Fitting a nanobody to a nuclear transport factor 2 family protein

An arginine stands out on one loop of the target, a charged residue flanked by phenylalanines, with helical surfaces nearby. The target is a nuclear transport factor 2 family protein from Actinomycetota, possibly a single domain of it, and the binder is a nanobody. Every structure here, and every verdict on whether binding rises, falls or holds, comes from computation rather than measurement.

Target sequence: MPEPHPFRRAAESKDLELLRETLREDVVLHSPILFRGFEDRDVVAAVLTHVIAVFEDFRYLDEVVDGSTVVLRFKAMVGDRELEGIDLLELDADGKVAELTVFMRPLSAVNRFNERMIERFQASPPTAASPL

Starting nanobody: QVQLQESGGGLVQAGGSLRLSCAASGSIFNFIYVGWYRQAPGKQREFVAISLYGWKAYAGSVKGRFTISRDNAKNTVYLQMNSLEPEDTAVYYCNVAGSDGEYWGQGTQVTVSA

Modelled complex:
């Protein structure tokens, strides 16, 4: 069996520096919530830091690899709600994540996740928190 | 329907400053995502700055030099650009977005001479 993609290892271990290193400098994150996503390695890493803080009991259950495409299925808790999702990774020639698309269900858990993310965004000082 | 129009671009020497404005024809109060992007000739459009629920983030290349802001009463998004470098030369676009869709401006040219 191949080793898990470094992104998976970093996310499961909550190793934020390693997670950032798996991302291409101009990575794009497509949000499961917002029509627009996020771009730039440091910006995406900061968003994922908030995501890791919101998810409880996070774990990947499956990894499917097809060429430069990696699909990671996960589960987590957000408060009393279980959430299930997929991280769809498109890799570049160096194996860095060039594009990350996140899909999640069910709607009630996604709504709880969104509420927690909004709280974190609102609590971050505009100048000190980003893109520091 | 929201229409966006950028202004404030122009020719400036390296080290100079410009303030871009993005005027909206409708209210941007309900758009939680506001941002600036840029595109240099022959390159793909790239991210510059966002504001999301008051959280602000910047591309590494502009961090510390550019500041995004918005004035909901004036339906305007701003980009203050300081310490400009020739590499900042591009057409700058503003963007507002929500859960249902997004709007883009037509762009304003910024040219930074050595």
């Amino acid at each position: 069996m191949p080793e898990p993609h470094p992104f998976r290892r970093a996310a499961e271990s909550k190793d934020l520096e390693l997670l950032r290193e798996t991302l291409r400098e101009d990575v794009v994150l497509h949000s499961p919530i917002l029509f627009r996503g996020f771009e730039d390695r440091d910006v995406v890493a900061a968003v994922l830091t908030h995501v890791i803080a919101v998810f409880e009991d996070f774990r990947y259950l499956d990894e499917v690899v097809d060429g430069s495409t990696v699909v990671l299925r996960f589960k987590a808790m957000v408060g009393d709600r279980e959430l299930e999702g997929i991280d769809l990774l498109e890799l570049d020639a160096d194996g860095k994540v060039a594009e990350l698309t996140v899909f999640m269900r069910p709607l009630s858990a996604v709504n709880r996740f969104n509420e927690r993310m909004i709280e974190r965004f609102q609590a971050s000082p505009p100048t000190a928190a980003s893109p520091l | 329907q929201v229409q966006l129009q950028e202004s404030g671009g122009g020719l400036v020497q390296a080290g100079g400053s410009l303030r871009l404005s993005c005027a909206a024809s409708g209210s941007i109060f309900n758009f939680i995502y506001v941002g600036w992007y840029r595109q240099a000739p022959g390159k793909q459009r790239e991210f510059v700055a966002i504001s999301l629920y008051g959280w602000k983030a910047y591309a590494g290349s502009v961090k510390g030099r550019f500041t995004i802001s918005r004035d909901n009463a004036k339906n305007t998004v701003y980009l203050q650009m300081n310490s400009l470098e020739p590499e900042d030369t591009a057409v700058y676009y503003c963007n507002v977005a929500g859960s249902d869709g997004e709007y883009w401006g037509q762009g304003t040219q910024v040219t930074v001479s050595a």

Residues are numbered sequentially along each chain, not by an antibody scheme. The arginine is the target's R36, and the nanobody approaches the site with its three CDR loops and part of its framework. Each variant is made from the best design so far and compared with it.

The first variant swaps L to E at position 52 and A to W at position 57, both in CDR2. L52 lies against the target's L34, F38 and F121, and A57 against its V43. Should we expect these swaps to leave binding intact, or change it?

Result: Change it, and far for the worse in the prediction, so both are dropped. No reliable bound structure emerges. A charge among greasy residues and a bulky ring in place of a methyl group could each be responsible.

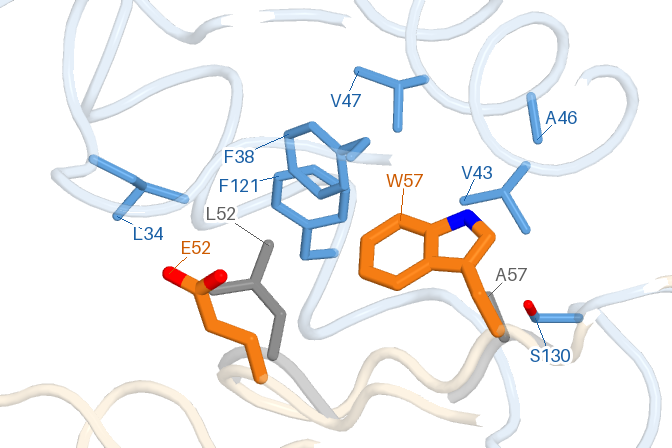
L to E at position 52 and A to W at position 57, laid onto the earlier design's pose near the target's L34, F38, V43 and F121, with old side chains gray, new ones orange and target residues blue. Throughout, dashed lines are the polar contacts of just the one model drawn; the text goes by what most predictions agree on, which may be fewer bonds.

Take Y to L at position 58 in CDR2, with E to D at position 102 in CDR3. Y58 only grazes the target, while E102 rests on the target's F35 and R36 and forms a salt bridge with the arginine. Does the binder become less sticky?

Result: No, it is predicted to be about equally sticky, and neither swap is kept. L58 stays marginal. D102 keeps the salt bridge and the F35 contact, though it no longer lies along R36 and the binder's Y37 loses its hydrogen bond to that arginine. A shorter acid seems to suffice.

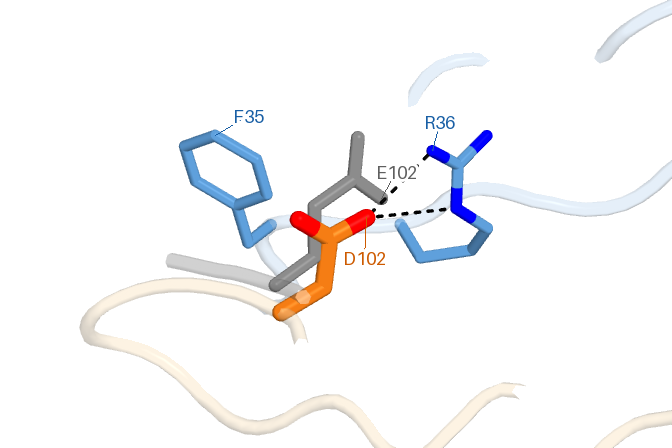
E to D at position 102, beside the target's F35 and R36.

In CDR1, I32 leans on the target's L34. Is there any binding benefit from I to N at position 32?

Result: Yes, a predicted benefit, and N32 is carried forward. The asparagine makes no lasting contact with the target, so contacts do not explain the gain. Perhaps a polar residue better suits the loop's shape or its exposure to water.

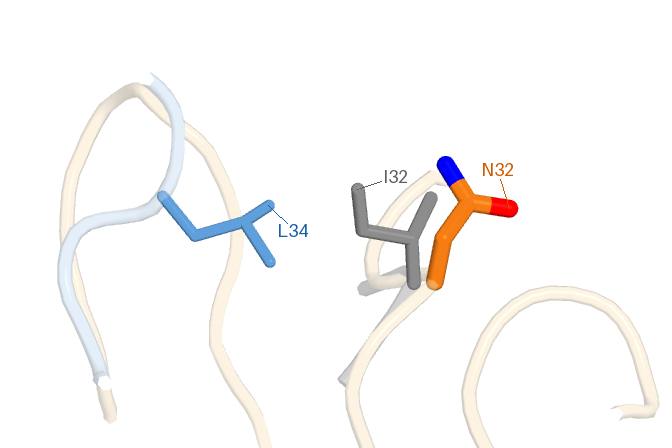
I to N at position 32, near the target's L34.

Suppose we need a binder at least as good as the best design so far. In CDR2, I50 sits against the target's F38. Does Y in place of I at position 50 clear that bar?

Result: No, it is predicted to fall far short, and I50 stays. The tyrosine touches both F38 and V43, while contacts shift around the target's R36 and the binder's Y33 loses its hydrogen bond to the backbone of the target's G37. The larger ring may crowd a space that isoleucine already fills.

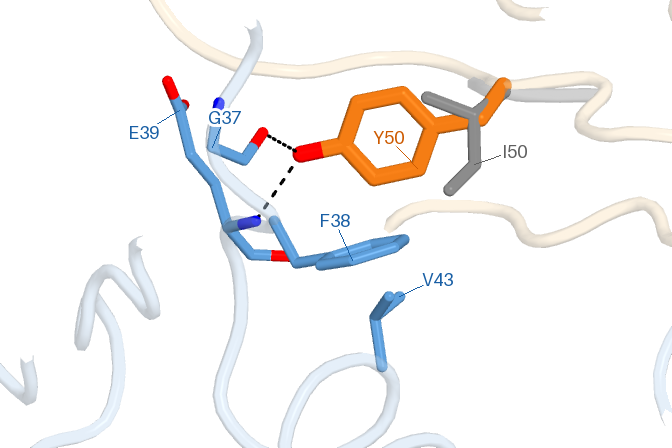
I to Y at position 50, with the target's G37, F38, E39 and V43.

In CDR2, W55 spans the target's F38, A46, V47 and F121, and Y58 now touches its P131. Does W to S at position 55, together with Y to F at position 58, raise binding?

Result: It doesn't; predicted binding drops sharply, and both swaps are discarded. S55 reaches only F121, and F58 moves to the target's A128. Losing tryptophan's broad hydrophobic cover is the likelier cause, although neither swap is tested alone.

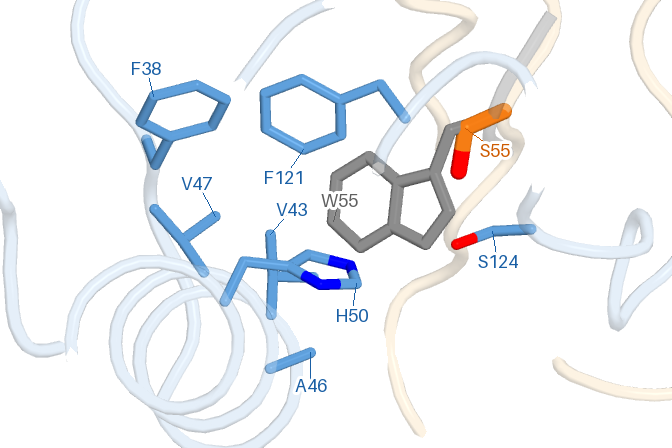
W to S at position 55, among the target's F38, A46, V47 and F121.

Return to the binder's E102, which contacts the target's F35 and pairs with its R36. Does E to Y at position 102 weaken or strengthen binding?

Result: It weakens predicted binding greatly, so E102 remains. The model finds no dependable way to seat this variant. Since aspartate is tolerated here, the likely problem is losing the negative charge opposite R36, perhaps made worse by the ring's bulk.

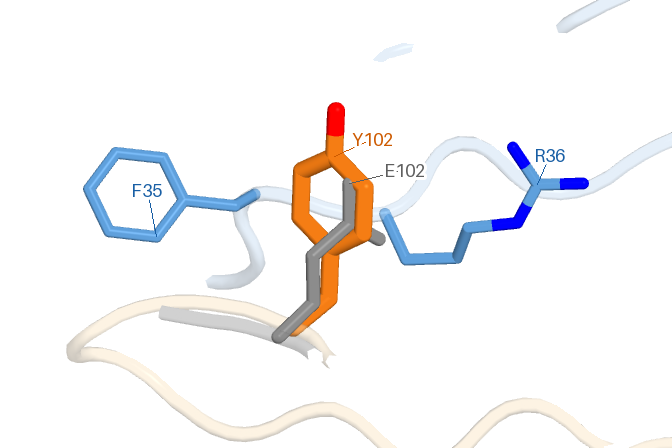
E to Y at position 102, next to the target's F35 and R36.

At the end of CDR2, A59 just brushes the target's D40. Should we expect A to P at position 59 to preserve binding, or alter it?

Result: Preserve it, by the prediction, and the swap is not adopted. Proline brushes D40 just as lightly. The binder's K56 gains a contact with the target's P126, while Y33 loses its bond to G37 and E102 stops lying along R36. Those two losses also accompany tyrosine at position 50, so they probably do not account for that large drop.

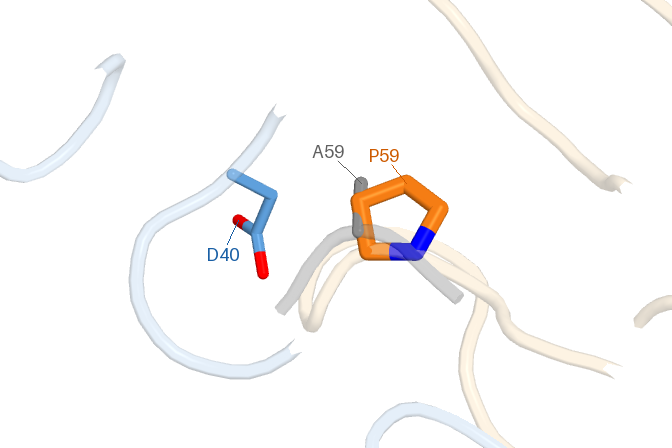
A to P at position 59, near the target's D40.

In CDR3, S99 makes only glancing contact with the target's I33 and F35. With S to T at position 99, does the binder become less sticky?

Result: No, it is predicted to become stickier, and T99 joins N32 in the best design so far. Threonine settles against I33. It plausibly adds a little hydrophobic contact through its methyl group while keeping serine's hydroxyl.

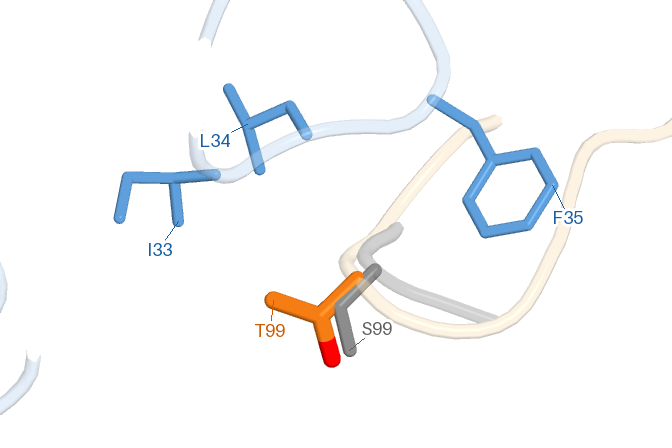
S to T at position 99, alongside the target's I33, L34 and F35.

The binder's W55 now covers the target's A46, V47, F121 and S124, and A57 still meets its V43. Is there any benefit from W to M at position 55 combined with A to F at position 57?

Result: None. The pair is a large predicted liability and is set aside. M55 keeps F121 and S124 and reaches H50 but leaves A46 and V47, while F57 touches V43 and A46. A flexible chain may be a poor substitute for the tryptophan ring, or phenylalanine may be too large for its spot.

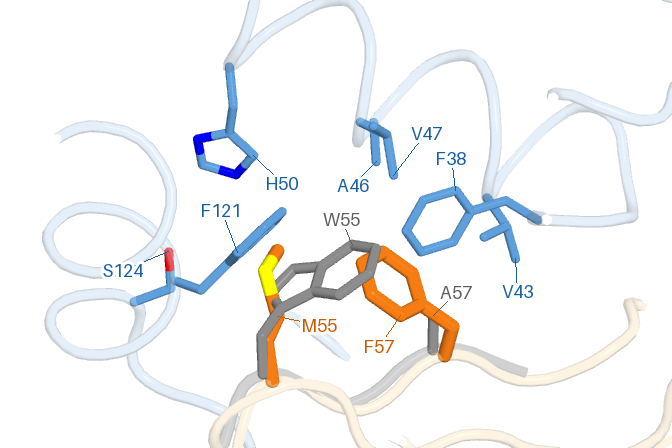
W to M at position 55 and A to F at position 57, facing the target's V43, A46, V47, H50 and F121.

Consider L to T at position 52 with G to N at position 101. L52 nestles among the target's L34, F38 and F121, while G101 in CDR3 scarcely meets its F35. Is this variant at least as good as the best design so far?

Result: No, it falls short in the prediction and is not kept. T52 holds F38 and F121 but loses L34, N101 remains peripheral, and the binder's K56 picks up the target's P126. The shorter, more polar threonine probably fills the hydrophobic patch less well, though its effect is not isolated.

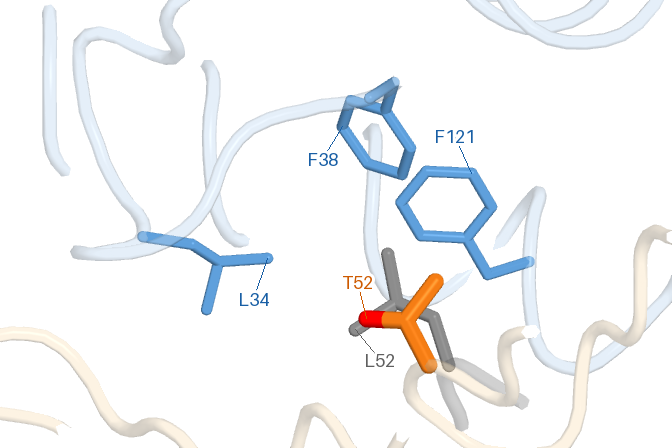
L to T at position 52, against the target's L34, F38 and F121.

In CDR3, G98 forms a backbone-to-backbone hydrogen bond with the target's F35. Does G to N at position 98 raise binding?

Result: It doesn't; predicted binding is about flat, and glycine stays. N98 makes the same hydrogen bond, as is reasonable for an interaction that uses no side-chain atoms.

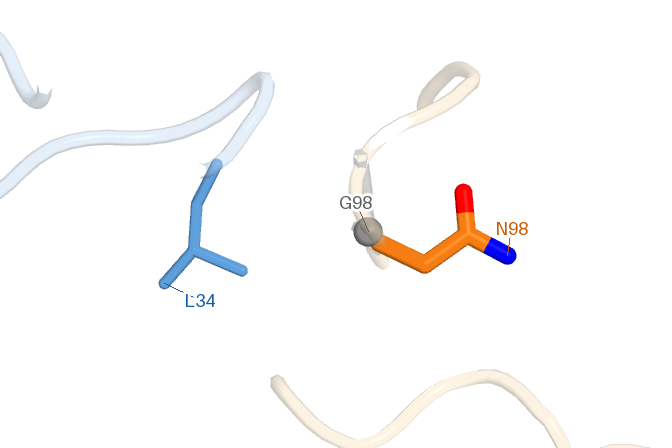
G to N at position 98, near the target's L34.

The methyl group of the binder's A57 rests on V43, in a helix of the target. Does A to D at position 57 weaken or strengthen binding?

Result: It weakens predicted binding severely, and alanine is retained. No trustworthy complex is obtained. Aspartate would press a charge against a hydrophobic side chain, with the target's acidic D42 nearby. Together with the paired swaps to tryptophan and phenylalanine, this suggests a snug site for something small and nonpolar.

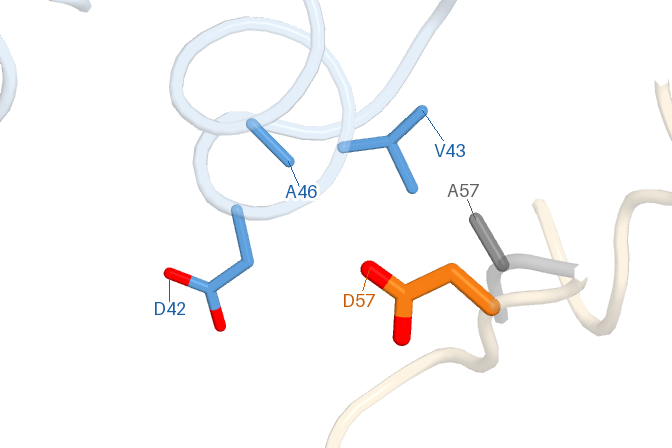
A to D at position 57, by the target's D42, V43 and A46.

Now take G to V at position 98 and T to V at position 99. G98 bonds to the backbone of the target's F35, and T99 lies against its I33. Should we expect binding to stay intact, or change?

Result: It changes for the worse in the prediction, and both valines are rejected. The backbone bond survives, but V99 only skims I33 and F35, and the binder's N95 and E102 no longer lie against R36. A branched residue at 98 may strain the loop, or the hydroxyl at 99 may help position it.

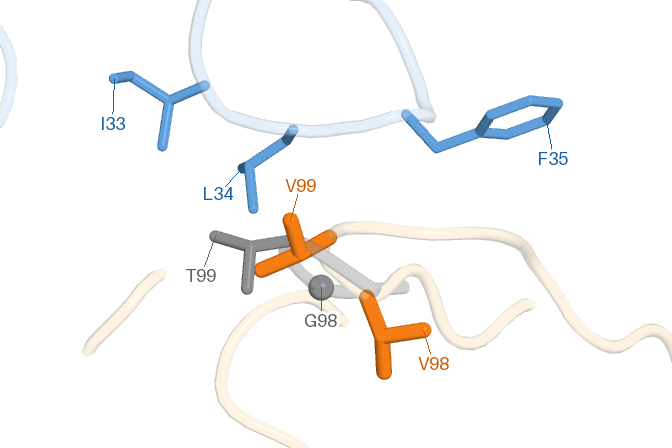
G to V at position 98 and T to V at position 99, beside the target's I33, L34 and F35.

In CDR2, G54 has no persistent contact with the target. With G to N at position 54, does the binder become less sticky?

Result: No, it is predicted to be about as sticky as before, and the swap is left out. N54 touches the target's Q122 and hydrogen bonds to the backbones of F121 and Q122. The binder's W55 gains a backbone bond to F121 but loses A46. The new bonds may merely offset that loss and the cost of displacing water.

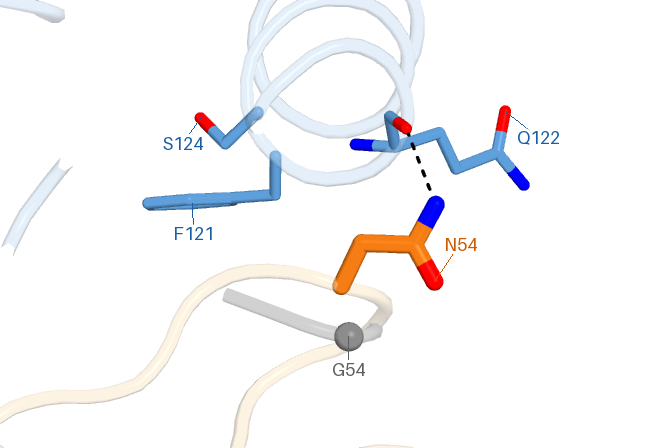
G to N at position 54, with the target's F121, Q122 and S124.

In CDR1, Y33 lies against the target's R36 and hydrogen bonds to the backbone of its G37, while G98 bonds to the backbone of its F35. Is there any benefit from Y to M at position 33 together with G to N at position 98?

Result: Yes, a predicted benefit, and both swaps are carried forward. M33 gives up the hydrogen bond but touches both R36 and F38, and N98 keeps the backbone bond. The binder's N95 and E102 stop lying against R36, though the salt bridge persists. Because N98 alone is neutral, methionine probably supplies the gain, perhaps by bending to fit the hydrophobic surface of F38.

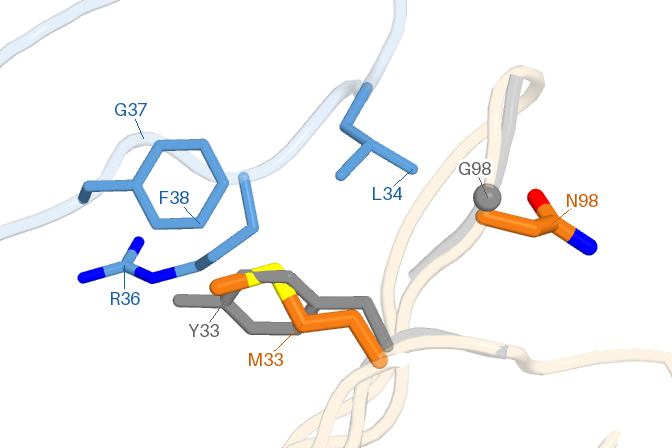
Y to M at position 33 and G to N at position 98, near the target's L34, R36, G37 and F38.

The binder's G101 lies at the fringe of the target's F35. Does G to R at position 101 give a binder at least as good as the best design so far?

Result: Yes, it roughly matches it in the prediction, but without a gain it is not adopted. R101 hardly touches F35 either, so the long side chain probably points into solvent.

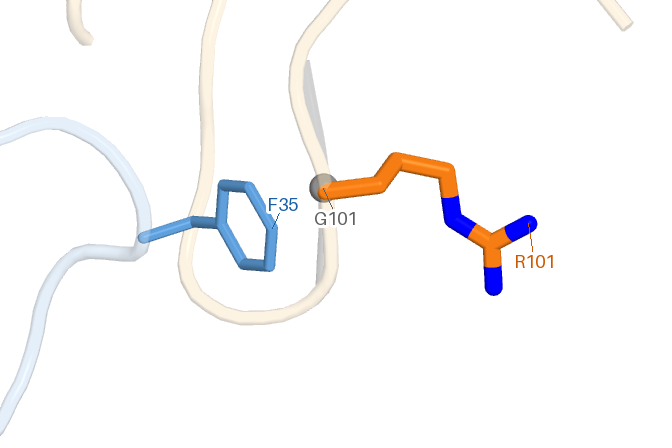
G to R at position 101, near the target's F35.

The best design overall carries I to N at position 32, Y to M at position 33, G to N at position 98 and S to T at position 99. It is predicted to bind far better than the starting nanobody, with a confidently modelled interface.

Final nanobody: QVQLQESGGGLVQAGGSLRLSCAASGSIFNFNMVGWYRQAPGKQREFVAISLYGWKAYAGSVKGRFTISRDNAKNTVYLQMNSLEPEDTAVYYCNVANTDGEYWGQGTQVTVSA

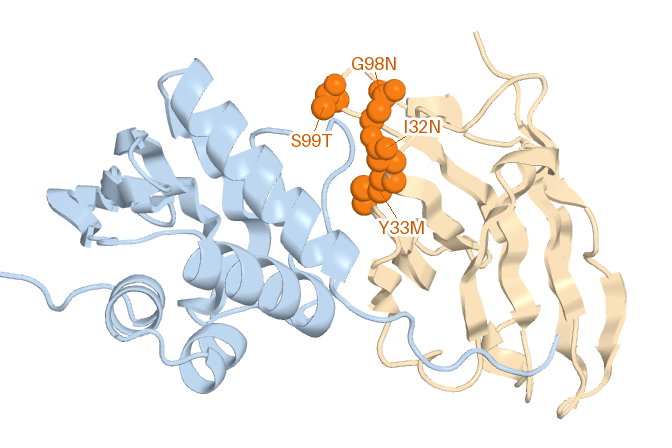
The whole final complex, with the target pale blue, the binder pale orange and the side chains that differ from the start shown as orange spheres.

Along the target's loop, the predictions favor an acid at binder position 102 to pair with R36, which the framework's Y37 and W104 also contact. They favor methionine at 33 against R36 and F38, a backbone hydrogen bond from 98 to F35, threonine at 99 against I33, and asparagine over isoleucine at 32.

On the hydrophobic surface formed by the target's L34, F38, V43, A46, V47 and F121, they favor closely fitted nonpolar side chains: isoleucine at 50, leucine at 52, tryptophan at 55 and alanine at 57. The binder's F47 and Y53 also contact the target but are never varied, and positions 54, 59 and 101 tolerate the swaps tried. The predictions argue against tyrosine at 50 or 102 and aspartate at 57. Less certainly, because the swaps come in pairs, they also disfavor a polar residue at 52, a smaller one at 55, a large ring at 57 and valines at 98 and 99.